A lysine sits in a loop between helices on our target, a putative bacterial helix-turn-helix transcriptional regulator, offering both a positive charge and a long hydrocarbon stem. Facing it is an antibody Fv. All structures and binding effects described here are predicted by computation, and none is measured in a laboratory.

Target sequence: MIKVKLRQAMQAFSGKTGEKVTYNEIAEKTGLSKSTLEAIGSRQDYNTTLATINSLCKFFECDVSDLLEYTKE

Starting antibody: VH: EVQLVQSGAEVKKPGASVKVSCKASGYTFTDYFMHWVRQAPGQGLEWIGYINPEDGATTYARKFQGRVTMTADTSTSTVYMELSSLRSEDTAVYYCARMLSGITNAFAYWGQGTLVTVSS VL: DVQVTQSPSSLSASVGDRVTITCRSSQSVLFFYGKDLLSWYLHKPGKAPQLLIYEASTRASGVPDRFSGSGSGTDFTLTISSLQPEDFATYYCQQVLDRRFTFGQGTKVEIK

Computed backbone of the complex, before any changes:
């Protein structure tokens, strides 16, 4: 299963900038909807697109491996 | 309405410690860092550090590392800043402050300030 | 450490004057999504600091349009187009880099 580590990426980003980032601010900067971000952050089986992952990596200035985790079943 | 309400003025002797409180209301307490800034008489603004109320993680300015401790109590929405080994140059007004939003670097909300006087 | 230097340290001016204050950082300020994260504050004795400008040029809510900010990278300017009696105060720039926040030393604006 591939999991999006959105909340972990948000925490790591705050460690870089010295301030907490919110779903509203991510939505404003990336153009993603707040409901999409809430779904990614809260639902284990939420499907998302590579375009969304690209937008999040760009926002957090992180690598794909900081955002995605693959776990064998 | 965001409000930051600080504890009252303190008078301390050199070598003592002081603990200043900042009670937050009007927003989700754990969504924002709380910062502390001071101004000594005749001096400029000086950043002390911040705490993340969600997990208690802190970052302190190098000048204060080893003398400052910040804690948060989520049940009362209150942040505390303790400064130890007080010296006369620690006489200042101490402010808690919160950013406007996420990554703006904009201290928009300030407590009323707490005067700490260290008598020599 | 990042050093932030304001010029001048103090000035005297009359009501109606155009006032310009500069801020220089020893390193480029944090840049994010097309904005330099540089803020300006007004501080009067006995009051908490007041946010004027953030992201180098964005006025905070309720701040009069006589206040404007400009600049990028390491060099920034606060301009007061027509000084008013209530603008007598000390002004600070402030930046963030590597989770640390630095204020300039301040510029005291005194009314002649």
């Amino acid at each position: 299963m591939i999991k999006v580590k959105l909340r972990q990426a948000m925490q790591a980003f705050s460690g870089k900038t010295g301030e907490k980032v919110t779903y509203n601010e991510i939505a404003e900067k990336t153009g993603l909807s707040k409901s999409t971000l809430e779904a990614i952050g809260s639902r284990q089986d939420y499907n998302t697109t590579l375009a969304t992952i690209n937008s999040l990596c760009k926002f957090f200035e992180c690598d794909v491996s900081d955002l995605l985790e693959y776990t064998k079943e | 309405e965001v409000q930051l309400v600080q504890s009252g003025a303190e008078v301390k002797k050199p070598g003592a410690s002081v603990k200043v409180s900042c009670k937050a209301s009007g927003y989700t307490f754990t969504d924002y860092f709380m910062h502390w800034v001071r101004q000594a008489p005749g001096q400029g603004l000086e950043w002390i550090g911040y705490i993340n109320p969600e997990d208690g993680a802190t970052t302190y300015a190098r000048k204060f590392q080893g003398r400052v401790t910040m804690t948060a109590d989520t049940s009362t929405s209150t942040v505390y800043m303790e400064l130890s080994s007080l010296r006369s140059e620690d006489t200042a007004v101490y402010y808690c402050a919160r950013m406007l939003s996420g990554i703006t670097n904009a201290f928009a909300y300030w407590g009323q300030g707490t005067l700490v006087t260290v008598s020599s | 450490d990042v050093q932030v230097t304001q010029s001048p340290s103090s000035l005297s001016a009359s009501v109606g004057d155009r006032v310009t204050i500069t801020c220089r950082s020893s390193q480029s300020v944090l840049f994010f999504y097309g904005k330099d994260l540089l803020s300006w504050y007004l501080h009067k004795p006995g009051k908490a600091p007041q946010l004027l400008i953030y992201e180098a040029s964005t006025r905070a809510s309720g701040v009069p349009d006589r206040f404007s900010g400009s600049g990028s990278g390491t060099d920034f300017t606060l301009t007061i187009s027509s000084l008013q009696p209530e603008d007598f105060a000390t002004y600070y720039c402030q930046q963030v880099l590597d989770r640390r926040f630095t204020f300039g030393q301040g510029t005291k604006v005194e009314i002649k």

Antibody residues carry HC for heavy chain or LC for light chain and are numbered sequentially along each; unprefixed residues are the target's. Our lysine, Lys20, starts in a salt bridge with HC Glu54, while CDR-H3 and CDR-L1 meet around Phe13. Each step mutates the parent, the best design so far.

Problem. What happens when HC p.Ile103Glu puts an acid in CDR-H3?

Solution. The variant ranks far worse. Isoleucine rests against Phe13 and Glu25, with a backbone hydrogen bond to the latter; with glutamate, the antibody cannot be placed reliably. A negative charge probably suits neither the aromatic ring nor the neighbouring acid.

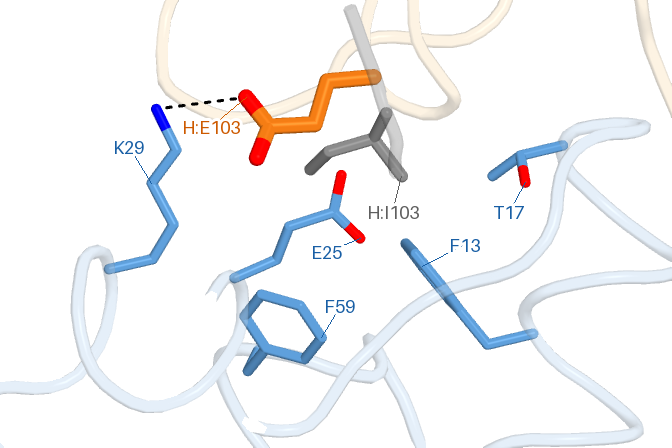
HC p.Ile103Glu near Phe13 and Glu25, with the old side chain gray, the new one orange and target residues blue. The close-ups each come from a single predicted structure, whose polar contacts are dashed; only those that persist from model to model count as bonds in the text.

Problem. How does HC p.Gly102Arg fare next door?

Solution. It comes out far behind in the prediction, with no dependable binding geometry. The glycine backbone hydrogen-bonds to Glu25, and that close approach may leave no room for arginine, despite its complementary charge.

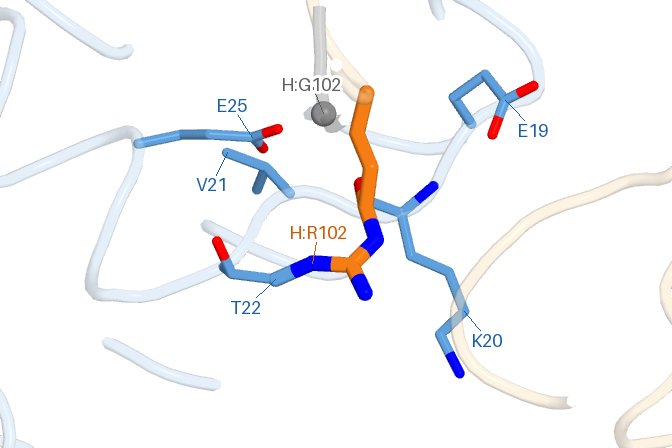
HC p.Gly102Arg beside Glu19 and Glu25.

Problem. Does one added hydroxyl in CDR-L1, LC p.Phe32Tyr, matter?

Solution. This design ranks better and becomes the parent. The ring keeps Phe13 and Phe59 as partners, reaches Lys29 and Glu61, and gains a hydrogen bond to the Phe59 backbone. Tyrosine seems to add a polar anchor without sacrificing aromatic packing.

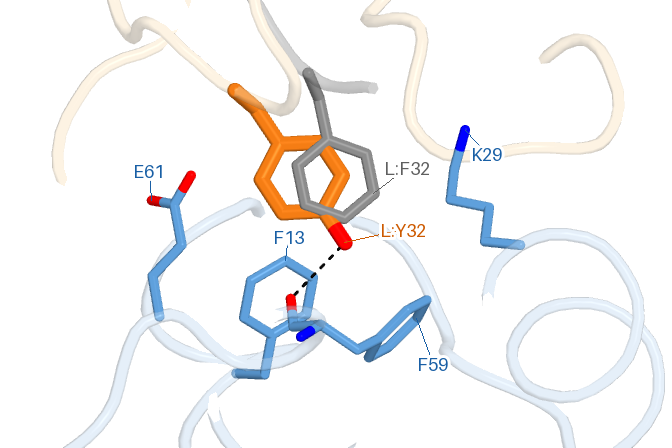
LC p.Phe32Tyr among Phe13, Lys29, Phe59 and Glu61.

Problem. What if side chains shrink across CDR-H1, H2 and L3, through HC p.Phe33Leu, HC p.Tyr50Ile, HC p.Glu54Asp and LC p.Arg99Gly?

Solution. Together they rank far worse, and the antibody shifts. HC Leu33 loses Ser14 and Gly18, HC Ile50 lets go of Gly18, and the bond from HC Gly102 to Glu25 disappears. HC Asp54 still pairs with Lys20, and LC Gly99 bonds to the target backbone. Losing the rings over Gly18 may be costly, but neither is tested alone.

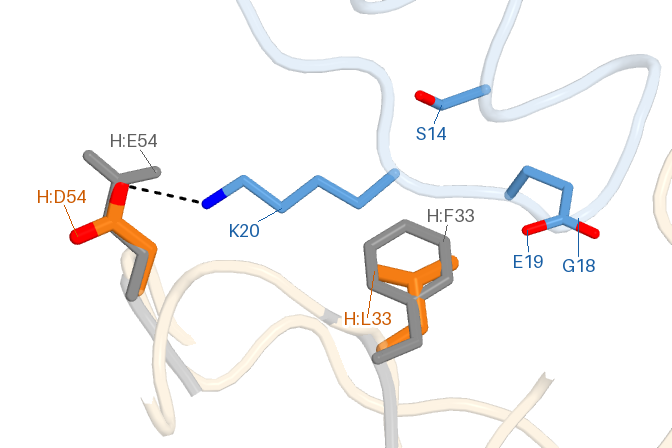
HC p.Phe33Leu and HC p.Glu54Asp with Ser14, Gly18, Glu19 and Lys20.

Problem. What does LC p.Arg99Gly do by itself?

Solution. It comes out ahead in the prediction and is carried forward, so the previous loss presumably involves the HC mutations. Arginine lies against Gly15 and hydrogen-bonds to the backbones of Gly15 and Lys16. Glycine bonds to both through its own backbone, suggesting that the main chains meet more comfortably without a side chain.

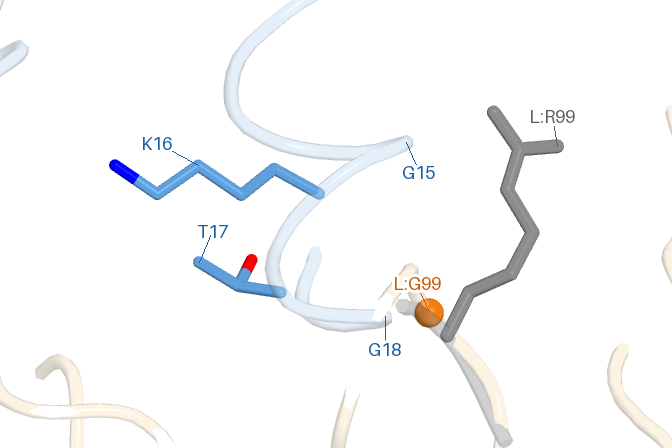
LC p.Arg99Gly beside Gly15 and Lys16.

Problem. Would a larger hydrophobic residue, HC p.Ile103Trp, suit CDR-H3?

Solution. Tryptophan ranks far worse. It retains isoleucine's partners in this parent, Phe13, Glu19 and Glu25, and adds Thr17, Val21, Lys29 and Phe59. These contacts do not explain the loss, though the bulk may strain the loop.

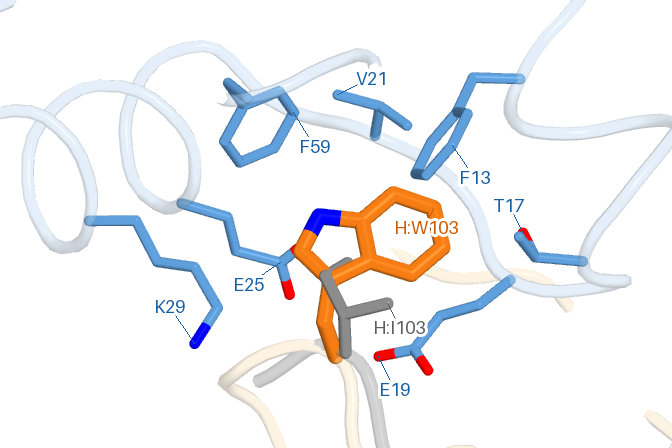
HC p.Ile103Trp amid Phe13, Glu19, Glu25 and Phe59.

Problem. What follows from combining HC p.Asp31Val and HC p.Tyr32Gln in CDR-H1 with HC p.Thr104Tyr and LC p.Gly99Thr in the third loops?

Solution. The combination falls far behind in the prediction and yields no trustworthy complex. In the parent, HC Asp31 touches Thr22, HC Tyr32 grazes Lys20, and HC Thr104 and LC Gly99 make backbone hydrogen bonds. Larger residues could crowd those bonds, but no single culprit is identifiable.

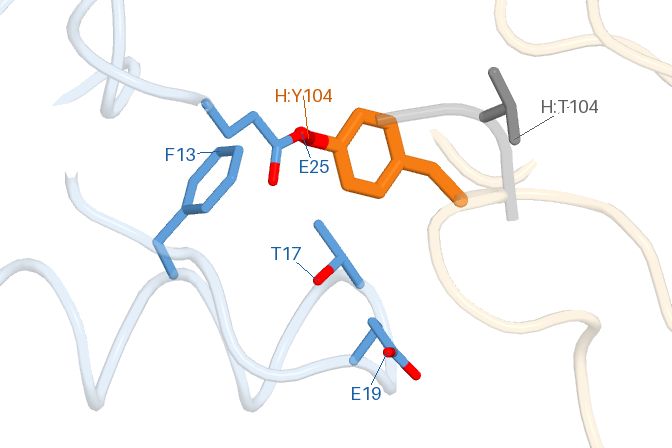
HC p.Thr104Tyr near Phe13, Thr17, Glu19 and Glu25.

Problem. How about two arginines in CDR-H3, HC p.Thr104Arg and HC p.Asn105Arg, alongside HC p.Asp31Trp and LC p.Gly99Gln?

Solution. This set ranks far worse. HC Arg104 gains a salt bridge to Glu28, but the two replaced CDR-H3 residues take their hydrogen bonds to Thr17 and Glu19 with them. LC Gln99 merely leans on Lys16, and HC Trp31 leaves Thr22. A new charge pair apparently cannot make up for the disruption.

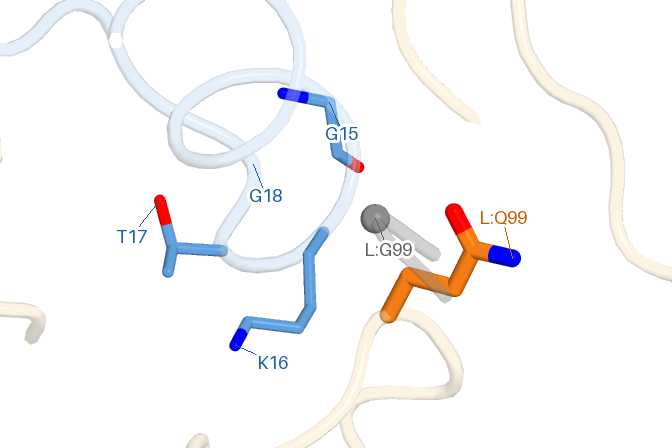
LC p.Gly99Gln along Gly15 to Gly18.

Problem. What is a negative charge in CDR-H2, HC p.Asn52Asp, worth?

Solution. The ranking is about level, and the parent stays. Asparagine already hydrogen-bonds to Lys20, and aspartate forms a salt bridge instead. One polar partnership seems about as useful as the other.

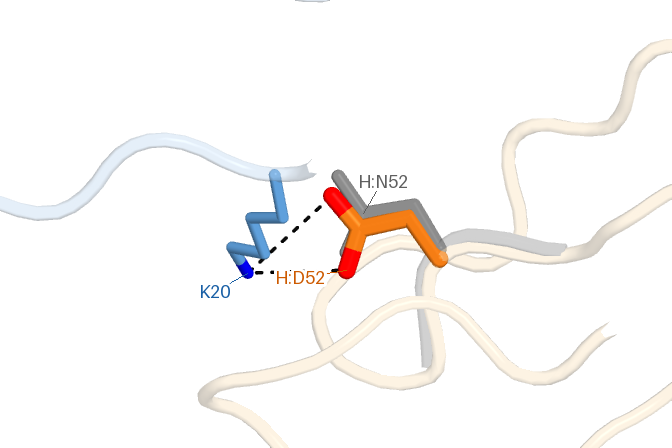
HC p.Asn52Asp facing Lys20.

Problem. And a positive charge in CDR-L1, LC p.Tyr32Arg?

Solution. Arginine comes out far behind in the prediction. It keeps the bond to the Phe59 backbone and pairs with Glu61, but sits near the positive Lys16, while HC Ile103 loses Phe13. Repulsion and the missing ring plausibly outweigh the salt bridge.

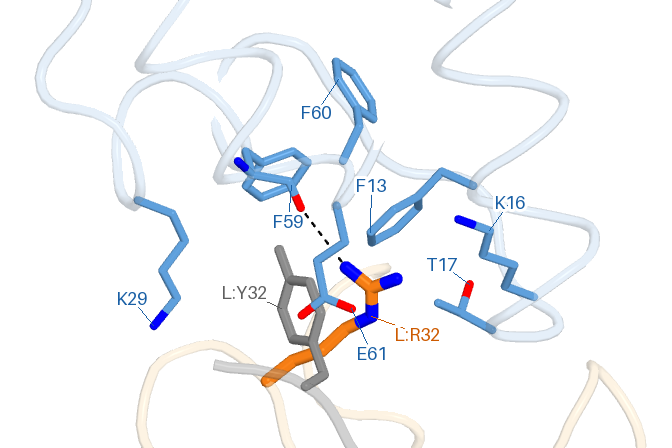
LC p.Tyr32Arg with Phe13, Lys16, Phe59 and Glu61.

Problem. Does branching at the base of CDR-H3, HC p.Met99Leu, make a difference?

Solution. It ranks about the same and is not kept. Either side chain lies against Glu19. HC Asn105 gains a hydrogen bond to Glu19 while HC His35 loses one to Gly18, perhaps an even trade.

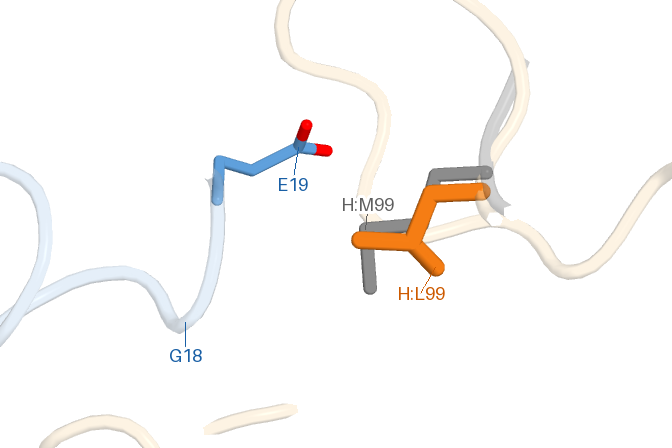
HC p.Met99Leu beside Gly18 and Glu19.

Problem. What comes of LC p.Leu30Phe, LC p.Tyr32Phe and LC p.Tyr33Phe in CDR-L1, plus LC p.Leu97Ile in CDR-L3?

Solution. The result ranks worse. The new rings reach Phe13 or Phe59, but the hydrogen bond from LC Tyr32 is gone, and LC Ile97 has no lasting contact. This fits the earlier preference for that hydroxyl, although the other mutations may contribute.

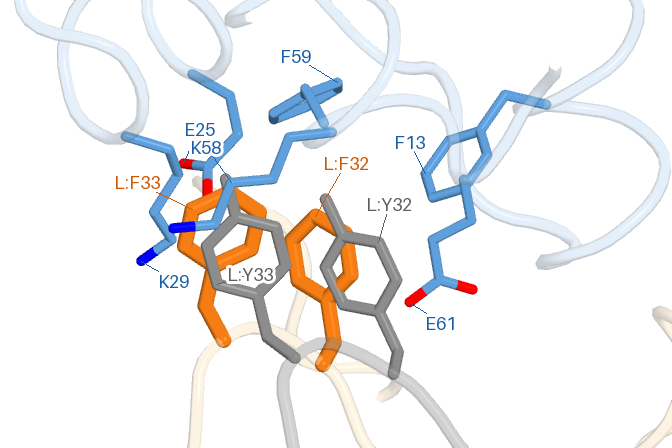
LC p.Tyr32Phe and LC p.Tyr33Phe near Phe13, Lys29 and Phe59.

Problem. How does CDR-L3 respond to an acid, LC p.Gly99Glu?

Solution. The prediction puts it behind the parent. Glutamate touches Gly15, forms no salt bridge with Lys16, and gives up glycine's backbone bonds to both. Again, a side chain appears to hinder the meeting of main chains.

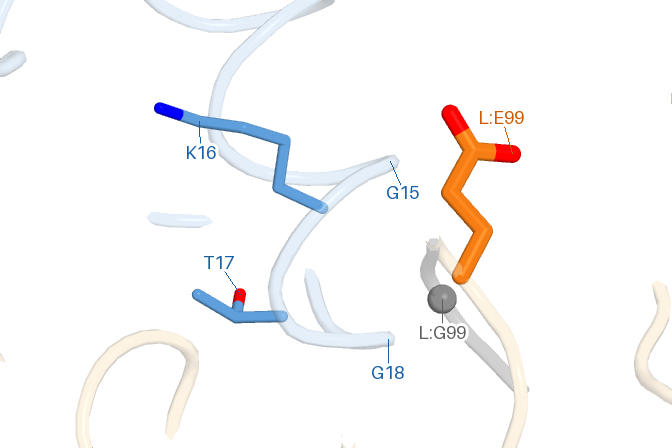
LC p.Gly99Glu beside Gly15 and Lys16.

Problem. Where do we land with HC p.Asn52Asp and HC p.Thr104Ala, joined by LC p.Phe31Lys and LC p.Tyr33Gln in CDR-L1?

Solution. We come out ahead in the prediction, and all four mutations enter the parent. LC Gln33 exchanges packing against Lys29 for hydrogen bonds to the Lys58 backbone and, through its own backbone, to Glu61. HC Asp52 pairs with Lys20, HC Ala104 only brushes Glu19 where threonine bonds to it, and LC Lys31 hardly reaches Glu61. The glutamine is a plausible contributor, but only the aspartate has been tested alone, and it was neutral.

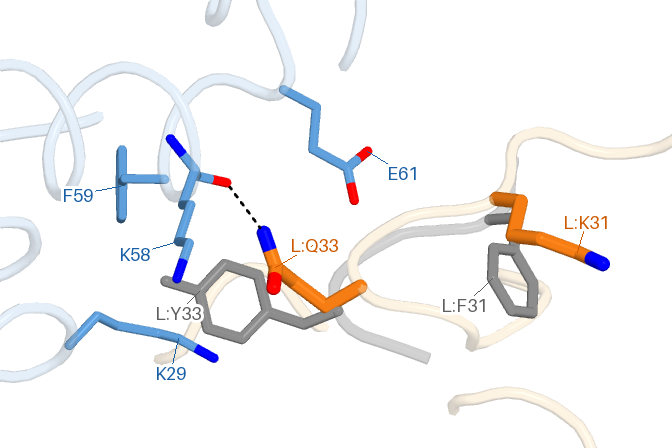
LC p.Tyr33Gln and LC p.Phe31Lys with Lys29, Lys58, Phe59 and Glu61.

Problem. What if HC p.Leu100Ala, HC p.Ile103Val and HC p.Ala104Pro reshape CDR-H3, with HC p.Tyr32His in CDR-H1?

Solution. The design ranks far worse, and the antibody moves on the target. HC Val103 no longer reaches Phe13 or Glu25, and hydrogen bonds from HC Gly102 and HC Asn105 are lost. The other mutated positions make only glancing contact before and after. Shorter reach or proline's constrained backbone could be responsible.

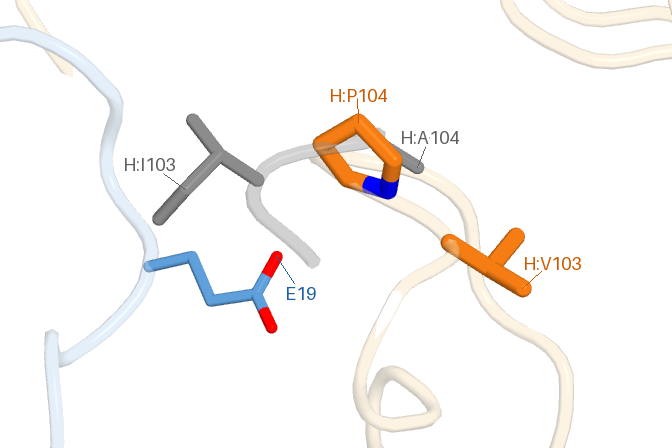
HC p.Ile103Val and HC p.Ala104Pro near Glu19, with the parent overlaid on the new pose.

Problem. How does a nonpolar residue, HC p.Asp52Met, do in CDR-H2?

Solution. Methionine finishes far behind in the prediction. It still lies along Lys20, but the salt bridge vanishes, as does the bond from HC His35 to Gly18. Since asparagine and aspartate rank alike, this position probably needs a hydrogen-bond acceptor more than a charge.

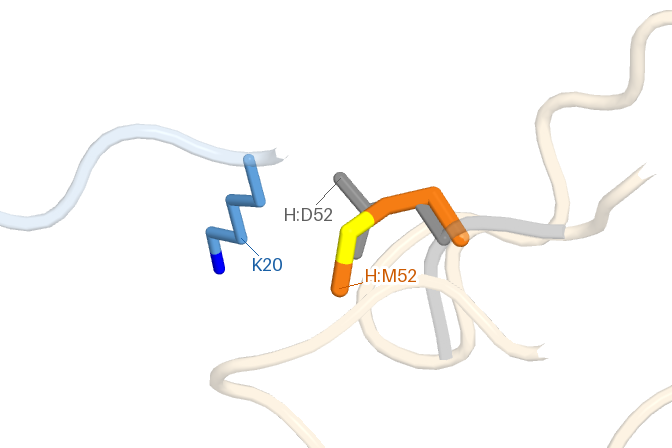
HC p.Asp52Met facing Lys20.

Problem. What about a smaller polar residue in CDR-H1, HC p.His35Ser?

Solution. It ranks worse. Histidine hydrogen-bonds to the Gly18 backbone, whereas serine, presumably too short, makes no consistent contact.

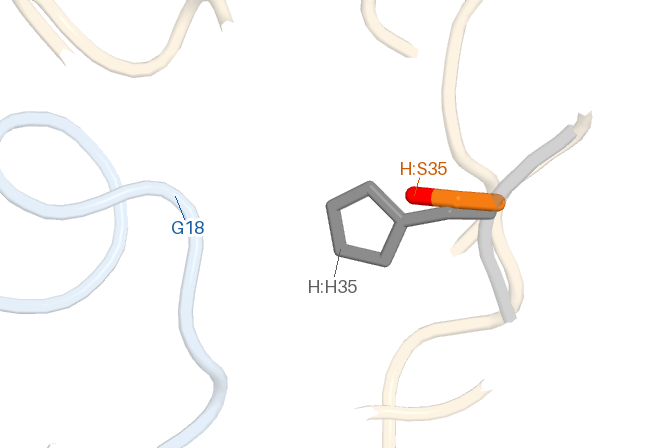
HC p.His35Ser near Gly18.

The best design overall carries HC p.Asn52Asp, HC p.Thr104Ala, LC p.Phe31Lys, LC p.Phe32Tyr, LC p.Tyr33Gln and LC p.Arg99Gly. It ranks far better than the start, and its interface is predicted with confidence.

Its sequence: VH: EVQLVQSGAEVKKPGASVKVSCKASGYTFTDYFMHWVRQAPGQGLEWIGYIDPEDGATTYARKFQGRVTMTADTSTSTVYMELSSLRSEDTAVYYCARMLSGIANAFAYWGQGTLVTVSS VL: DVQVTQSPSSLSASVGDRVTITCRSSQSVLKYQGKDLLSWYLHKPGKAPQLLIYEASTRASGVPDRFSGSGSGTDFTLTISSLQPEDFATYYCQQVLDGRFTFGQGTKVEIK

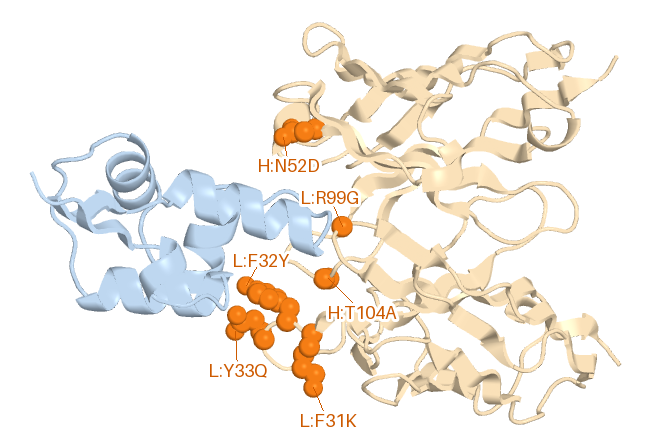
The final complex, with the target pale blue, the antibody pale orange and side chains that differ from the start as orange spheres.

What, then, does this target want? The predictions favor a binder that follows its backbone from Gly15 to Glu19, with glycine at LC 99 and hydrogen bonds from HC His35 and HC Asn105. Rings at HC 33 and HC 50 cover Gly18, though their support comes only from combined mutations. For Lys20, they favor aspartate or asparagine at HC 52, beside the acid at HC 54. Around Phe13 and Phe59, they favor a medium-sized hydrophobe, isoleucine, at HC 103, glycine at HC 102 and tyrosine at LC 32, possibly helped by glutamine at LC 33.

They disfavor charge or great bulk at HC 103, long side chains in place of either glycine, arginine at LC 32 and a nonpolar residue at HC 52. Extra contacts and new salt bridges are no guarantee of better predicted binding when they disturb the existing fit.